# Mutating an antibody against riboflavin synthase

The starting design is an antibody Fv whose heavy and light chains both rest against riboflavin synthase from an unclassified Nitrososphaerota organism. All structures and outcomes here come from a model's assessment of the interface, and none has been confirmed by experiment.

Target sequence: MFTGIVEGTARVASVSAGAGDGRALRLTVELGRRAAGLRAGQSVALDGVCLTVTRRLAGGRCAFDVIGQTARLTSLGRVARGDRLNVERSMRAGARVEGHFVLGHVDGQGTVASAVRRGDETVLSIDVPARLARELPVRGSVAINGASMTVAARRGRRIRVHAIPHTLGLTNLGSLAAGDAVNVETDVLAKYALARSLPK

Starting design: VH: EVQLLESGGGLVQPGGSLRLSCAASGITFSFHDLLYWVRQAPGKGLEWIGSIDLLFGGTTYYADSAKGRFTISRDNSKNTLYLQMNSLRAEDTAVYYCARQELLRSSDSTLWGQGTLVTVSS VL: DIQMTQSPSSLSASVGDRVTITCQASESLPGSYVAWYQQKPGKAPKLLIYRASRLESGVPSRFSGSGSGTDFTLTISSLQPEDFATYYCQQLYYGDDVWITFGGGTKVEIK

Modelled complex:
């Protein structure tokens, strides 16, 4: 369980093919100080994808396996050495939820339609799958690459979010440009609300 | 230095079969690659035939025009992509290109071969 | 079938002209990649623009791409003698399925 309050970015140190037991690839990520106290079996969100630490390595690095469905559904199937990923460690019991509840279960990918600076903020317009747009009401929450954002506007399957300077400084959202893919997770509250309202 | 080279084209009779090869040199195909075949009939535009996604060791996808007649495969040890074409028809006459698109978050640049001509005629 | 409708099918222009070529997808698809290619007779297609607006390495800056959703544009700001060729747009859908569609092409000829 996560909050969508990204703690910073971490560099991908290596990417290799998985072992062939349903694992598509293996990532080594330089978590640095964020690796403190992490052990194998614990969860970390990388660009909003909940992954399990498989091995703690030297120099604040951690290894992760990415299974095939995750590699196809999310941008993690396309990461390369040197890419920077948003990082959030799993919530502690009793922790404050400053963003919203984020499971780390990416629902699909969106495409950045535009990234426009307005003063200190960046306005991101993102095209999402039509099936997800219904779960993205204006003033609702969405996780973009694991960062909790507010839906400022929606027109069809295009949403608009505003990235403030703090978010731009801590996340990879500041480097997004038109055509870039982003991981999208809709708010779990929206999912449950729609499930109750569907025709029986 | 870095190139894709198609081979195996030529003249074949209607109803016949032909196997095209696409060998990479100067690069090795990786699990990030989408490999695909595109054909161009004389005086016509580009037509996608099918793809193999190397993530998971290869899932294949086909255009409707190719389903049931064409099969895409690869040989990891030879760094080579194949197109098996069966039940060939006159409308399959074209230059056949292979392409490799490296699908990364920061790049999706595409490399093309020079093409090989397939002529289906009696 | 998803279609890429490219306009015009041909055009005549002079060196120095601004040339605009458009491509319209029949549906807007999430996760789609749009590219622009140049092809000269007897040659393989050459990538100019990827992800709708990104210039491929080694391609002159007079080429630019724009658009999103269903509408895409390739612009040549000042046409040069070596730019007389046929141009194709291409959409890649990469998701739960994979398919590629090309536009019909635009032949750019000397006026």
């Amino acid at each position: 369980m996560f909050t969508g309050i990204v703690e910073g970015t971490a560099r991908v140190a290596s990417v290799s093919a998985g072992a062939g037991d349903g694992r598509a690839l293996r990532l080594t990520v330089e978590l640095g100080r964020r690796a403190a106290g992490l052990r194998a079996g614990q969860s970390v969100a990388l660009d909003g994808v909940c992954l399990t630490v498989t091995r703690r390595l030297a120099g604040g690095r951690c290894a992760f396996d990415v299974i095939g469905q995750t590699a196809r559904l999310t941008s993690l199937g396309r990461v390369a050495r040197g890419d920077r990923l948003n990082v959030e460690r799993s919530m502690r019991a009793g922790a404050r939820v400053e963003g919203h509840f984020v499971l780390g279960h990416v629902d699909g990918q969106g495409t950045v339609a535009s990234a426009v600076r307005r003063g200190d903020e960046t306005v991101l317009s993102i095209d999402v799958p039509a099936r997800l747009a219904r779960e993205l009401p204006v003033r609702g929450s969405v996780a973009i690459n694991g960062a909790s954002m507010t839906v400022a506007a929606r027109r069809g399957r295009r949403i608009r979010v505003h990235a403030i300077p703090h978010t731009l400084g801590l996340t990879n959202l500041g480097s997004l440009a038109a055509g870039d893919a982003v991981n999208v997770e809709t708010d779990v509250l929206a999912k449950y609300a729609l499930a109750r309202s569907l025709p029986k | 230095e870095v190139q894709l080279l198609e081979s195996g084209g030529g003249l074949v009779q209607p109803g016949g079969s032909l196997r095209l090869s696409c060998a990479a040199s100067g690069i090795t195909f990786s699990f990030h690659d989408l490999l695909y075949w595109v054909r161009q009939a004389p005086g016509k535009g580009l037509e996608w035939i099918g793809s193999i996604d190397l993530l998971f060791g290869g899932t294949t996808y086909y255009a409707d025009s190719a389903k049931g007649r064409f099969t895409i495969s690869r040989d990891n040890s030879k760094n080579t992509l194949y197109l098996q074409m069966n039940s060939l028809r006159a409308e399959d006459t074209a230059v056949y290109y292979c392409a490799r698109q490296e699908l990364l978050r920061s790049s999706d640049s595409t490399l093309w071969g020079q093409g090989t001509l397939v002529t289906v005629s009696s | 079938d998803i279609q890429m409708t490219q306009s015009p099918s041909s055009l005549s222009a002079s060196v120095g002209d601004r040339v605009t070529i458009t491509c319209q997808a029949s549906e807007s698809l999430p996760g789609s990649y749009v590219a622009w290619y140049q092809q000269k007779p007897g040659k393989a297609p050459k990538l100019l623009i990827y992800r709708a607006s990104r210039l491929e390495s080694g391609v002159p800056s007079r080429f630019s791409g724009s658009g999103s959703g269903t509408d895409f544009t390739l612009t040549i700001s000042s046409l040069q003698p070596e730019d007389f060729a046929t141009y194709y747009c291409q959409q890649l859908y990469y998701g739960d399925d994979v398919w590629i569609t090309f536009g019909g092409g635009t032949k750019v000829e000397i006026k």

Binder residues carry H: for the heavy chain or L: for the light chain, and target residues have no prefix. Numbering is sequential along each chain.

On the heavy side, H:Phe31, H:Leu55 and H:Phe56 cover a largely nonpolar patch that includes Val15, Ala24, Leu25 and Ala71. H:Asp53 forms a salt bridge with Arg72, and H:Arg105 forms one with Asp47. On the light side, CDR-L1 lies against Val128, Pro129 and Arg157, while L:Arg51 and L:Arg54 pair with Asp180. Each candidate is built on and compared with the parent, the best design so far.

## 1. H:Phe56 to Leu and L:Tyr33 to Gln

Binding is evaluated for this pair, which is predicted to help. In CDR-H2, leucine keeps the ring's contacts with Ala24 and Gly68 and adds Arg23 and Leu25, suggesting that a smaller nonpolar side chain fits better. Neither residue at L:33 steadily touches the target, but the two effects cannot be separated. Both mutations carry forward.

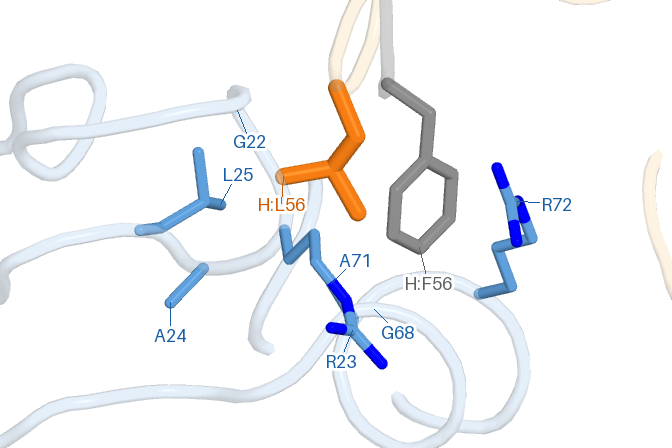
H:Phe56 to Leu beside Arg23, Ala24, Leu25 and Gly68, with the old side chain gray, the new one orange and target residues blue. Throughout, dashed lines are the polar contacts of just the one model drawn; the description keeps to bonds found in a majority of the models.

## 2. H:Ser106 to Arg and L:Leu29 to Asp

Under these mutations, the interface is expected to become neither stronger nor weaker. H:Ser106 has no steady partner, whereas arginine bridges to Asp83. L:29 only grazes Arg157 either way. A new salt bridge may bring little, since both charges must give up some water to meet. The parent stays.

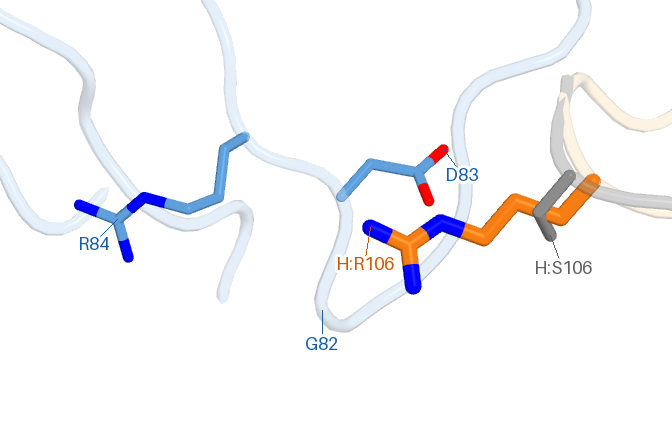
H:Ser106 to Arg near Asp83 and Arg84.

## 3. H:Phe31 to Leu and L:Tyr94 to Met

Carrying these mutations, the binder forms a weaker predicted interaction than the parent does. In CDR-H1, leucine touches Ser16 and Ala17 but misses Val15 and Leu25, the ring's hydrophobic partners. In CDR-L3, methionine gives up tyrosine's contact with Arg78. Losing either aromatic could be responsible.

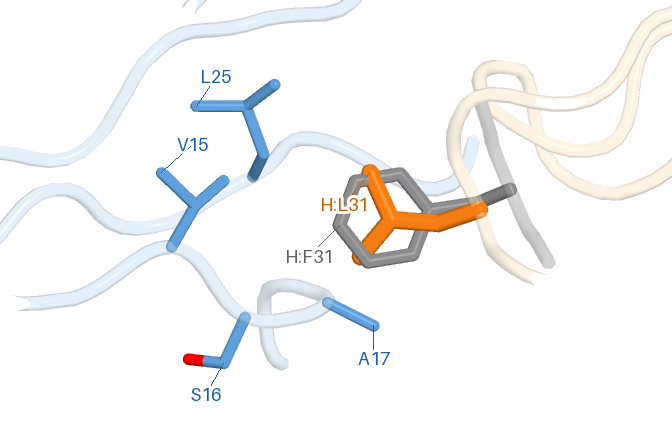
H:Phe31 to Leu with Val15, Ser16, Ala17 and Leu25.

## 4. L:Leu29 to Asp

Taken alone, this mutation is flagged as making little difference to predicted affinity. Aspartate, like leucine, merely brushes Arg157, so the opposite charges form no steady pair. The parent is unchanged.

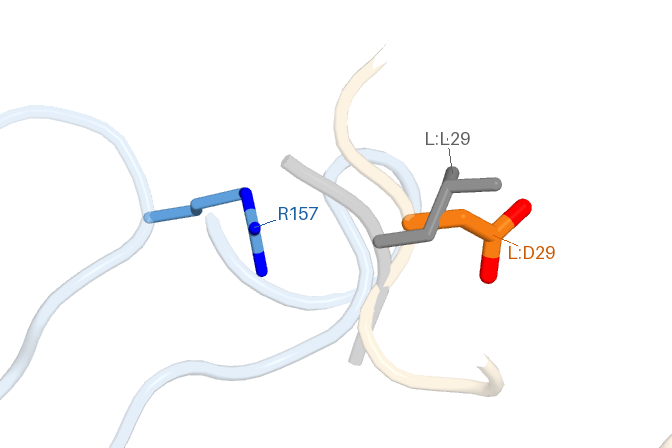
L:Leu29 to Asp beside Arg157.

## 5. L:Arg54 to Ser and L:Tyr94 to Ser

Evaluated together, these mutations badly hurt predicted binding. In the parent, L:Arg54 of CDR-L2 pairs with Asp180 and hydrogen-bonds to the Ala178 backbone, while L:Tyr94 leans on Arg78. Serine is probably too short for either job, though the model cannot place this candidate reliably enough to show new contacts.

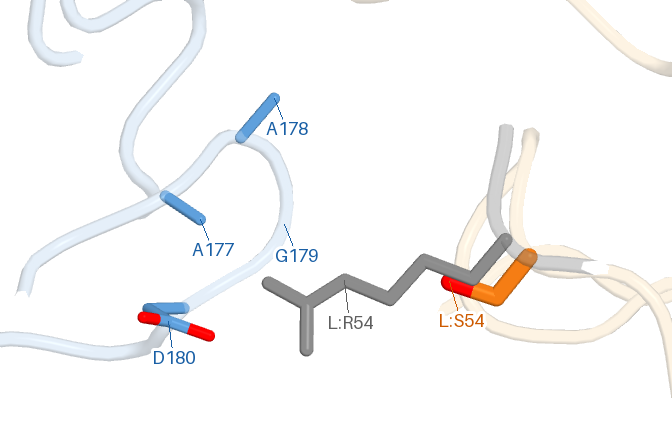
L:Arg54 to Ser near Ala178 and Asp180.

## 6. H:Phe31 to Met and H:Leu55 to Asp

With this pair, the modelled interface becomes far weaker. Both original residues touch Leu25, with H:Phe31 also covering Val15 and Ser16, and H:Leu55 reaching Ala71. Burying a charge there is plausibly costly, but the ring is lost too, and the candidate's position on the target is uncertain.

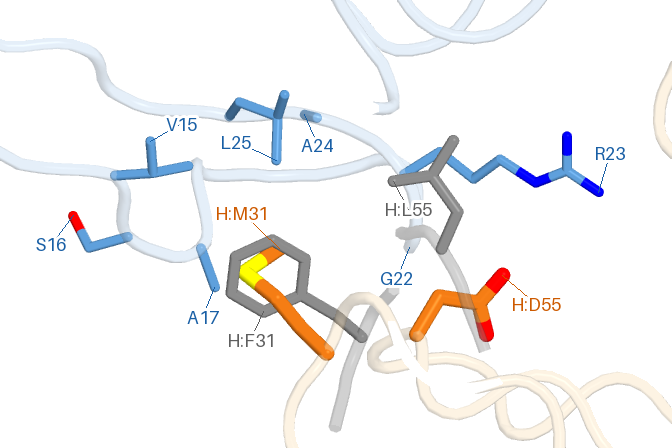
H:Phe31 to Met and H:Leu55 to Asp with Val15, Ser16, Ala24 and Leu25.

## 7. L:Leu29 to Asp and L:Gly31 to Pro

With both mutations, the binder is predicted to hold the target more strongly than the parent does. Glycine only skims Thr111, whereas proline rests against Pro129. L:Asp29 now contacts Pro129 and Ala130 and hydrogen-bonds to the Ala130 backbone.

Because aspartate alone is neutral in candidate 4, the gain appears to need the proline, which may stiffen CDR-L1 in a shape that positions the aspartate. This candidate becomes the parent.

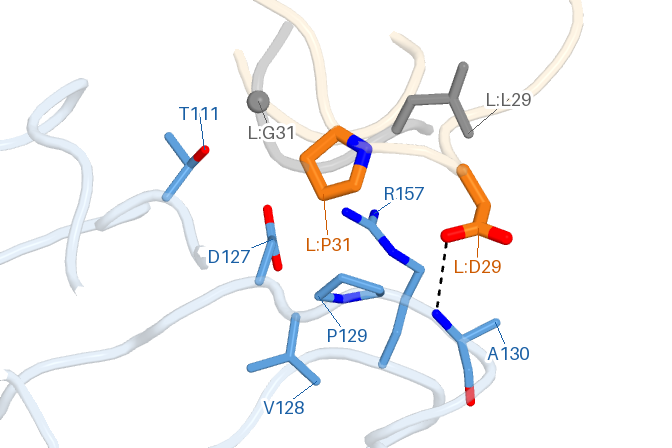
L:Leu29 to Asp and L:Gly31 to Pro near Thr111, Pro129, Ala130 and Arg157.

## 8. L:Arg54 to His

This mutation is flagged for a predicted loss of affinity. Histidine hydrogen-bonds to Asp180, but arginine's salt bridge and its bond to the Ala178 backbone disappear. L:Ser53 picks up that backbone, apparently without compensating. Length and positive charge both seem useful here.

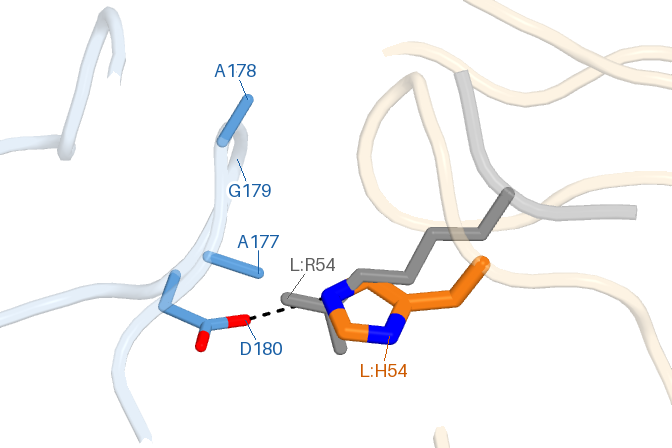
L:Arg54 to His beside Ala178 and Asp180.

## 9. H:Leu103 to Phe and L:Arg54 to Leu

On evaluation, this pair greatly harms computed binding. H:103 touches Arg78 with either side chain. Leucine at L:54 lies against Gly179 but cannot make arginine's polar bonds. That loss fits candidates 5 and 8, although the phenylalanine may contribute.

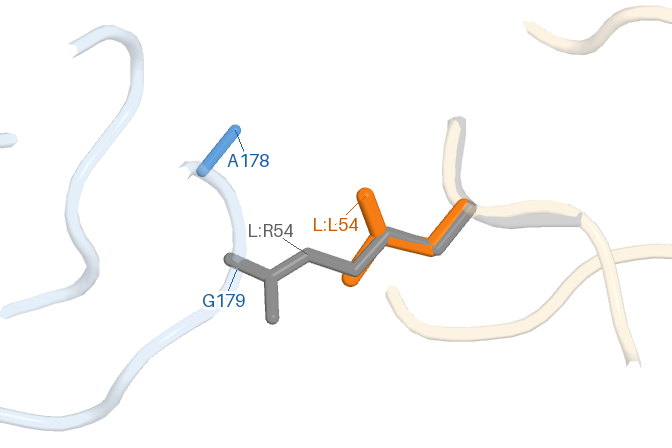
L:Arg54 to Leu near Ala178 and Gly179, with the old binder laid onto the new pose.

## 10. H:Leu103 to Ser and H:Arg105 to Tyr

Under these CDR-H3 mutations, the interface is expected to weaken sharply. Both parent residues contact Arg78, and H:Arg105 also touches Val79 and pairs with Asp47. Tyrosine cannot supply that charge, and serine offers less surface. No dependable arrangement emerges for the candidate, so this explanation rests on the parent alone.

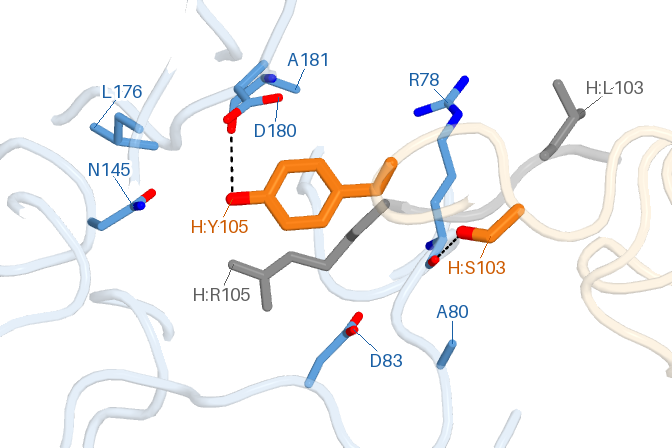
H:Arg105 to Tyr and H:Leu103 to Ser with Arg78, Ala80 and Asp83.

## 11. H:Phe31 to Pro

Carrying this proline, the binder makes a weaker modelled interaction than the parent. Proline reaches Ala17 and keeps Leu25 but leaves Val15 and Ser16, while H:Leu56 loses its contacts from Arg23 through Leu25. Read alongside candidates 3 and 6, this suggests that the strand surface prefers a broad ring.

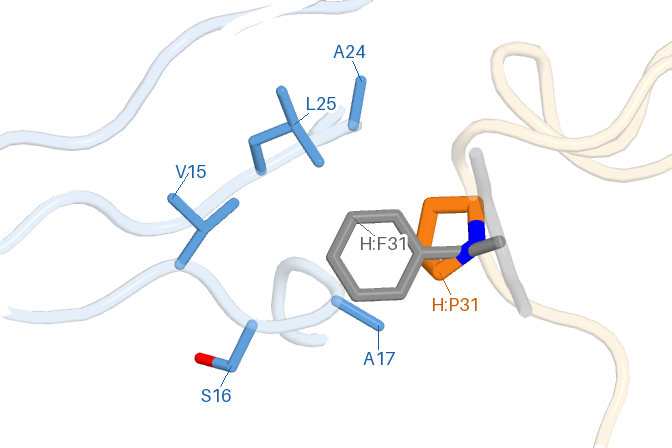
H:Phe31 to Pro with Val15, Ser16, Ala17 and Leu25.

## 12. H:His32 to Arg and L:Asp29 to Ile

The flag on this pair is a predicted drop in affinity. Arginine preserves histidine's hydrogen bond to the Val79 backbone and adds one to that of Gly77. Isoleucine, whose side chain cannot hydrogen-bond, loses Pro129 and Ala130. The light-chain loss may outweigh the new bond, but neither mutation is tested alone.

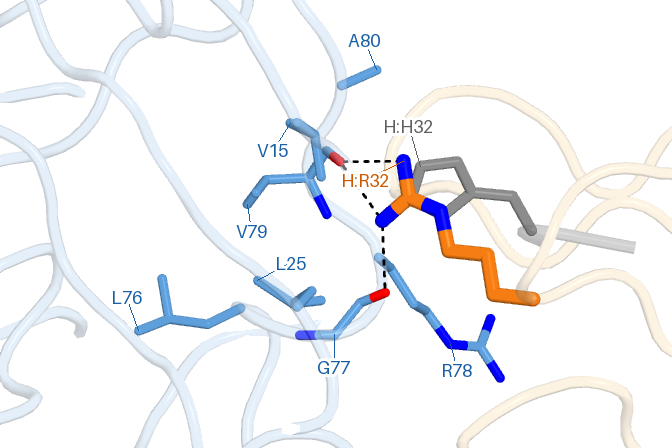
H:His32 to Arg near Gly77, Arg78 and Val79.

## 13. H:Gly57 to Ile and L:Pro31 to Glu

Binding is evaluated for these mutations, which are predicted to hurt it severely. Neither new side chain finds a steady partner. Proline's contact with Pro129 goes, as does the bond from L:Asp29 to Ala130, consistent with proline organizing the loop. Replacing H:Gly57, which only brushes Asp21 and Gly22, may also strain CDR-H2.

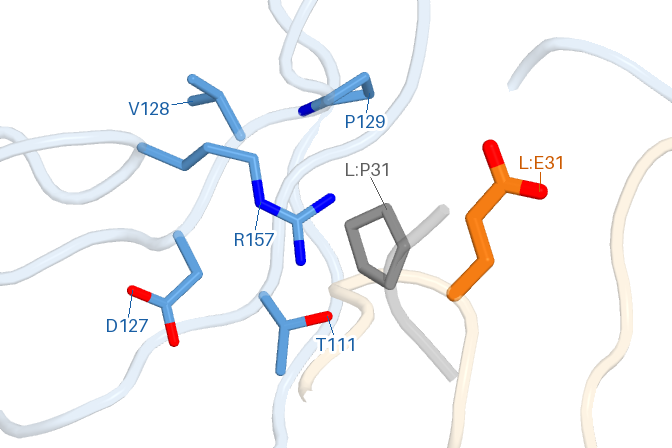
L:Pro31 to Glu near Thr111, Val128 and Pro129.

## 14. L:Gly95 to Ala

With this added methyl group, the computed interface becomes weaker. Glycine makes marginal contact with Arg72 and Leu73, while alanine's backbone hydrogen-bonds to Arg72. Elsewhere, H:Leu56 slips from Arg23 and Leu25. The local contacts do not explain the decline; perhaps CDR-L3 needs glycine's backbone freedom.

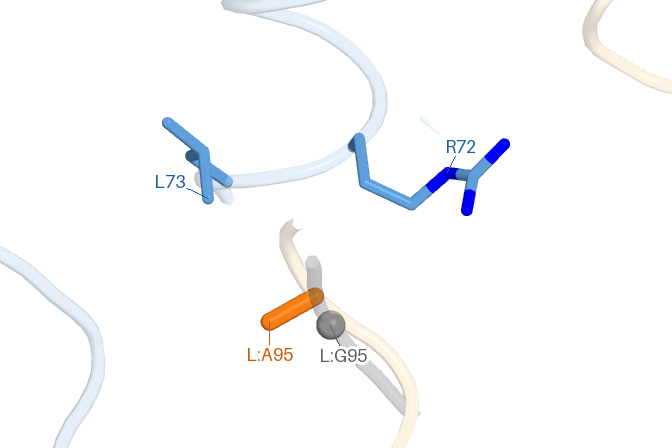
L:Gly95 to Ala beside Arg72 and Leu73.

## 15. H:Leu104 to Phe and L:Gly95 to Asp

Bearing this pair, the binder is predicted to interact far more weakly than the parent. Phenylalanine makes fuller contact with Ala80, and the aspartate's backbone bonds to Arg72, so the contacts again offer little explanation. Losing glycine is the feature shared with candidate 14, though the larger ring could add to the cost.

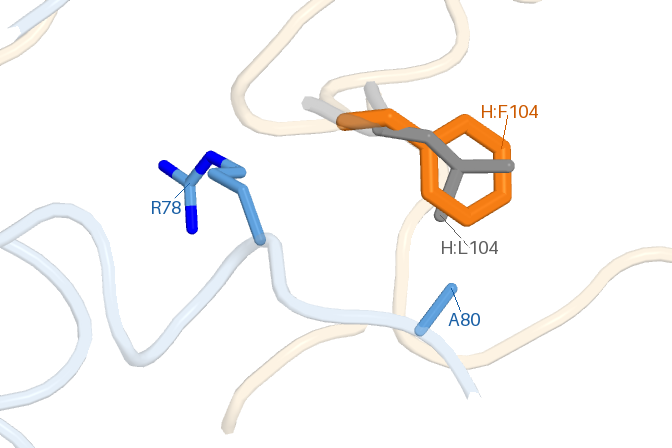
H:Leu104 to Phe near Arg78 and Ala80.

## 16. H:Leu56 to Pro

This mutation is flagged for a predicted gain in affinity. Proline gives up Gly22 but retains Arg23, Ala24, Leu25 and Gly68, and its backbone now hydrogen-bonds to Arg72. H:Leu55 shifts from Leu25 to Arg72. The rigid ring may hold CDR-H2 with a carbonyl facing that arginine. The mutation is kept.

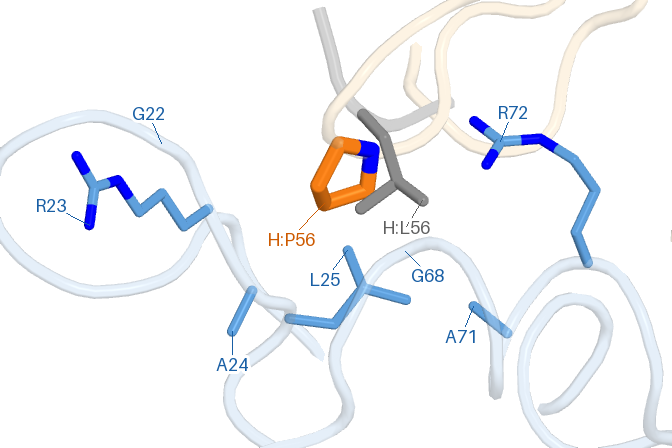
H:Leu56 to Pro with Arg23, Ala24, Leu25, Gly68 and Arg72.

## What the target wants from a binder

Candidate 16 is the best design overall, with far better predicted binding than the start. It carries H:Phe56 to Pro (by way of leucine), L:Leu29 to Asp, L:Gly31 to Pro and L:Tyr33 to Gln.

Final design: VH: EVQLLESGGGLVQPGGSLRLSCAASGITFSFHDLLYWVRQAPGKGLEWIGSIDLLPGGTTYYADSAKGRFTISRDNSKNTLYLQMNSLRAEDTAVYYCARQELLRSSDSTLWGQGTLVTVSS VL: DIQMTQSPSSLSASVGDRVTITCQASESDPPSQVAWYQQKPGKAPKLLIYRASRLESGVPSRFSGSGSGTDFTLTISSLQPEDFATYYCQQLYYGDDVWITFGGGTKVEIK

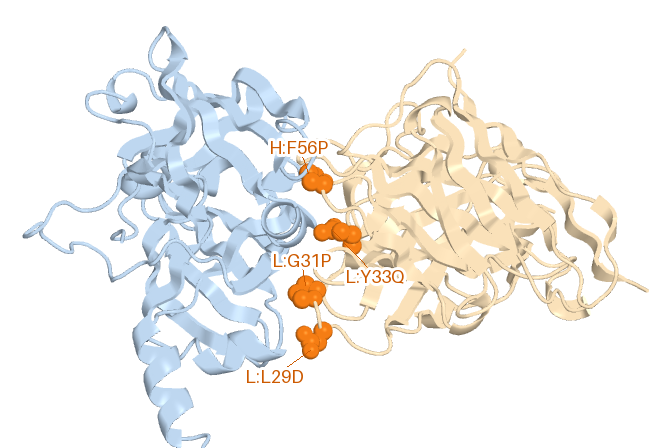
The final complex, with the target pale blue, the binder pale orange and side chains that differ from the start as orange spheres.

On the heavy chain, the predictions favor nonpolar cover for the patch around Leu25 and Ala71: phenylalanine at H:31, leucine at H:55 and a compact proline at H:56. Charged anchors accompany it, with H:Asp53 facing Arg72 and H:Arg105 facing Asp47. The evidence for H:55 and H:105 comes from paired mutations, and H:53 is untested.

On the light chain, they favor a long, positive arginine at L:54, joining L:Arg51 at Asp180. They also favor proline at L:31 against Pro129, together with aspartate at L:29, which in the final design bonds to the Ala130 backbone and pairs with Arg157.

The predictions argue against removing the H:31 ring, neutralizing the anchoring arginines or replacing L:Gly95 and, less certainly, against a charge at H:55 or bulk at H:57. An extra contact alone does not reliably help; the favored designs keep the existing anchors and appear to hold their loops in shapes that fit the target.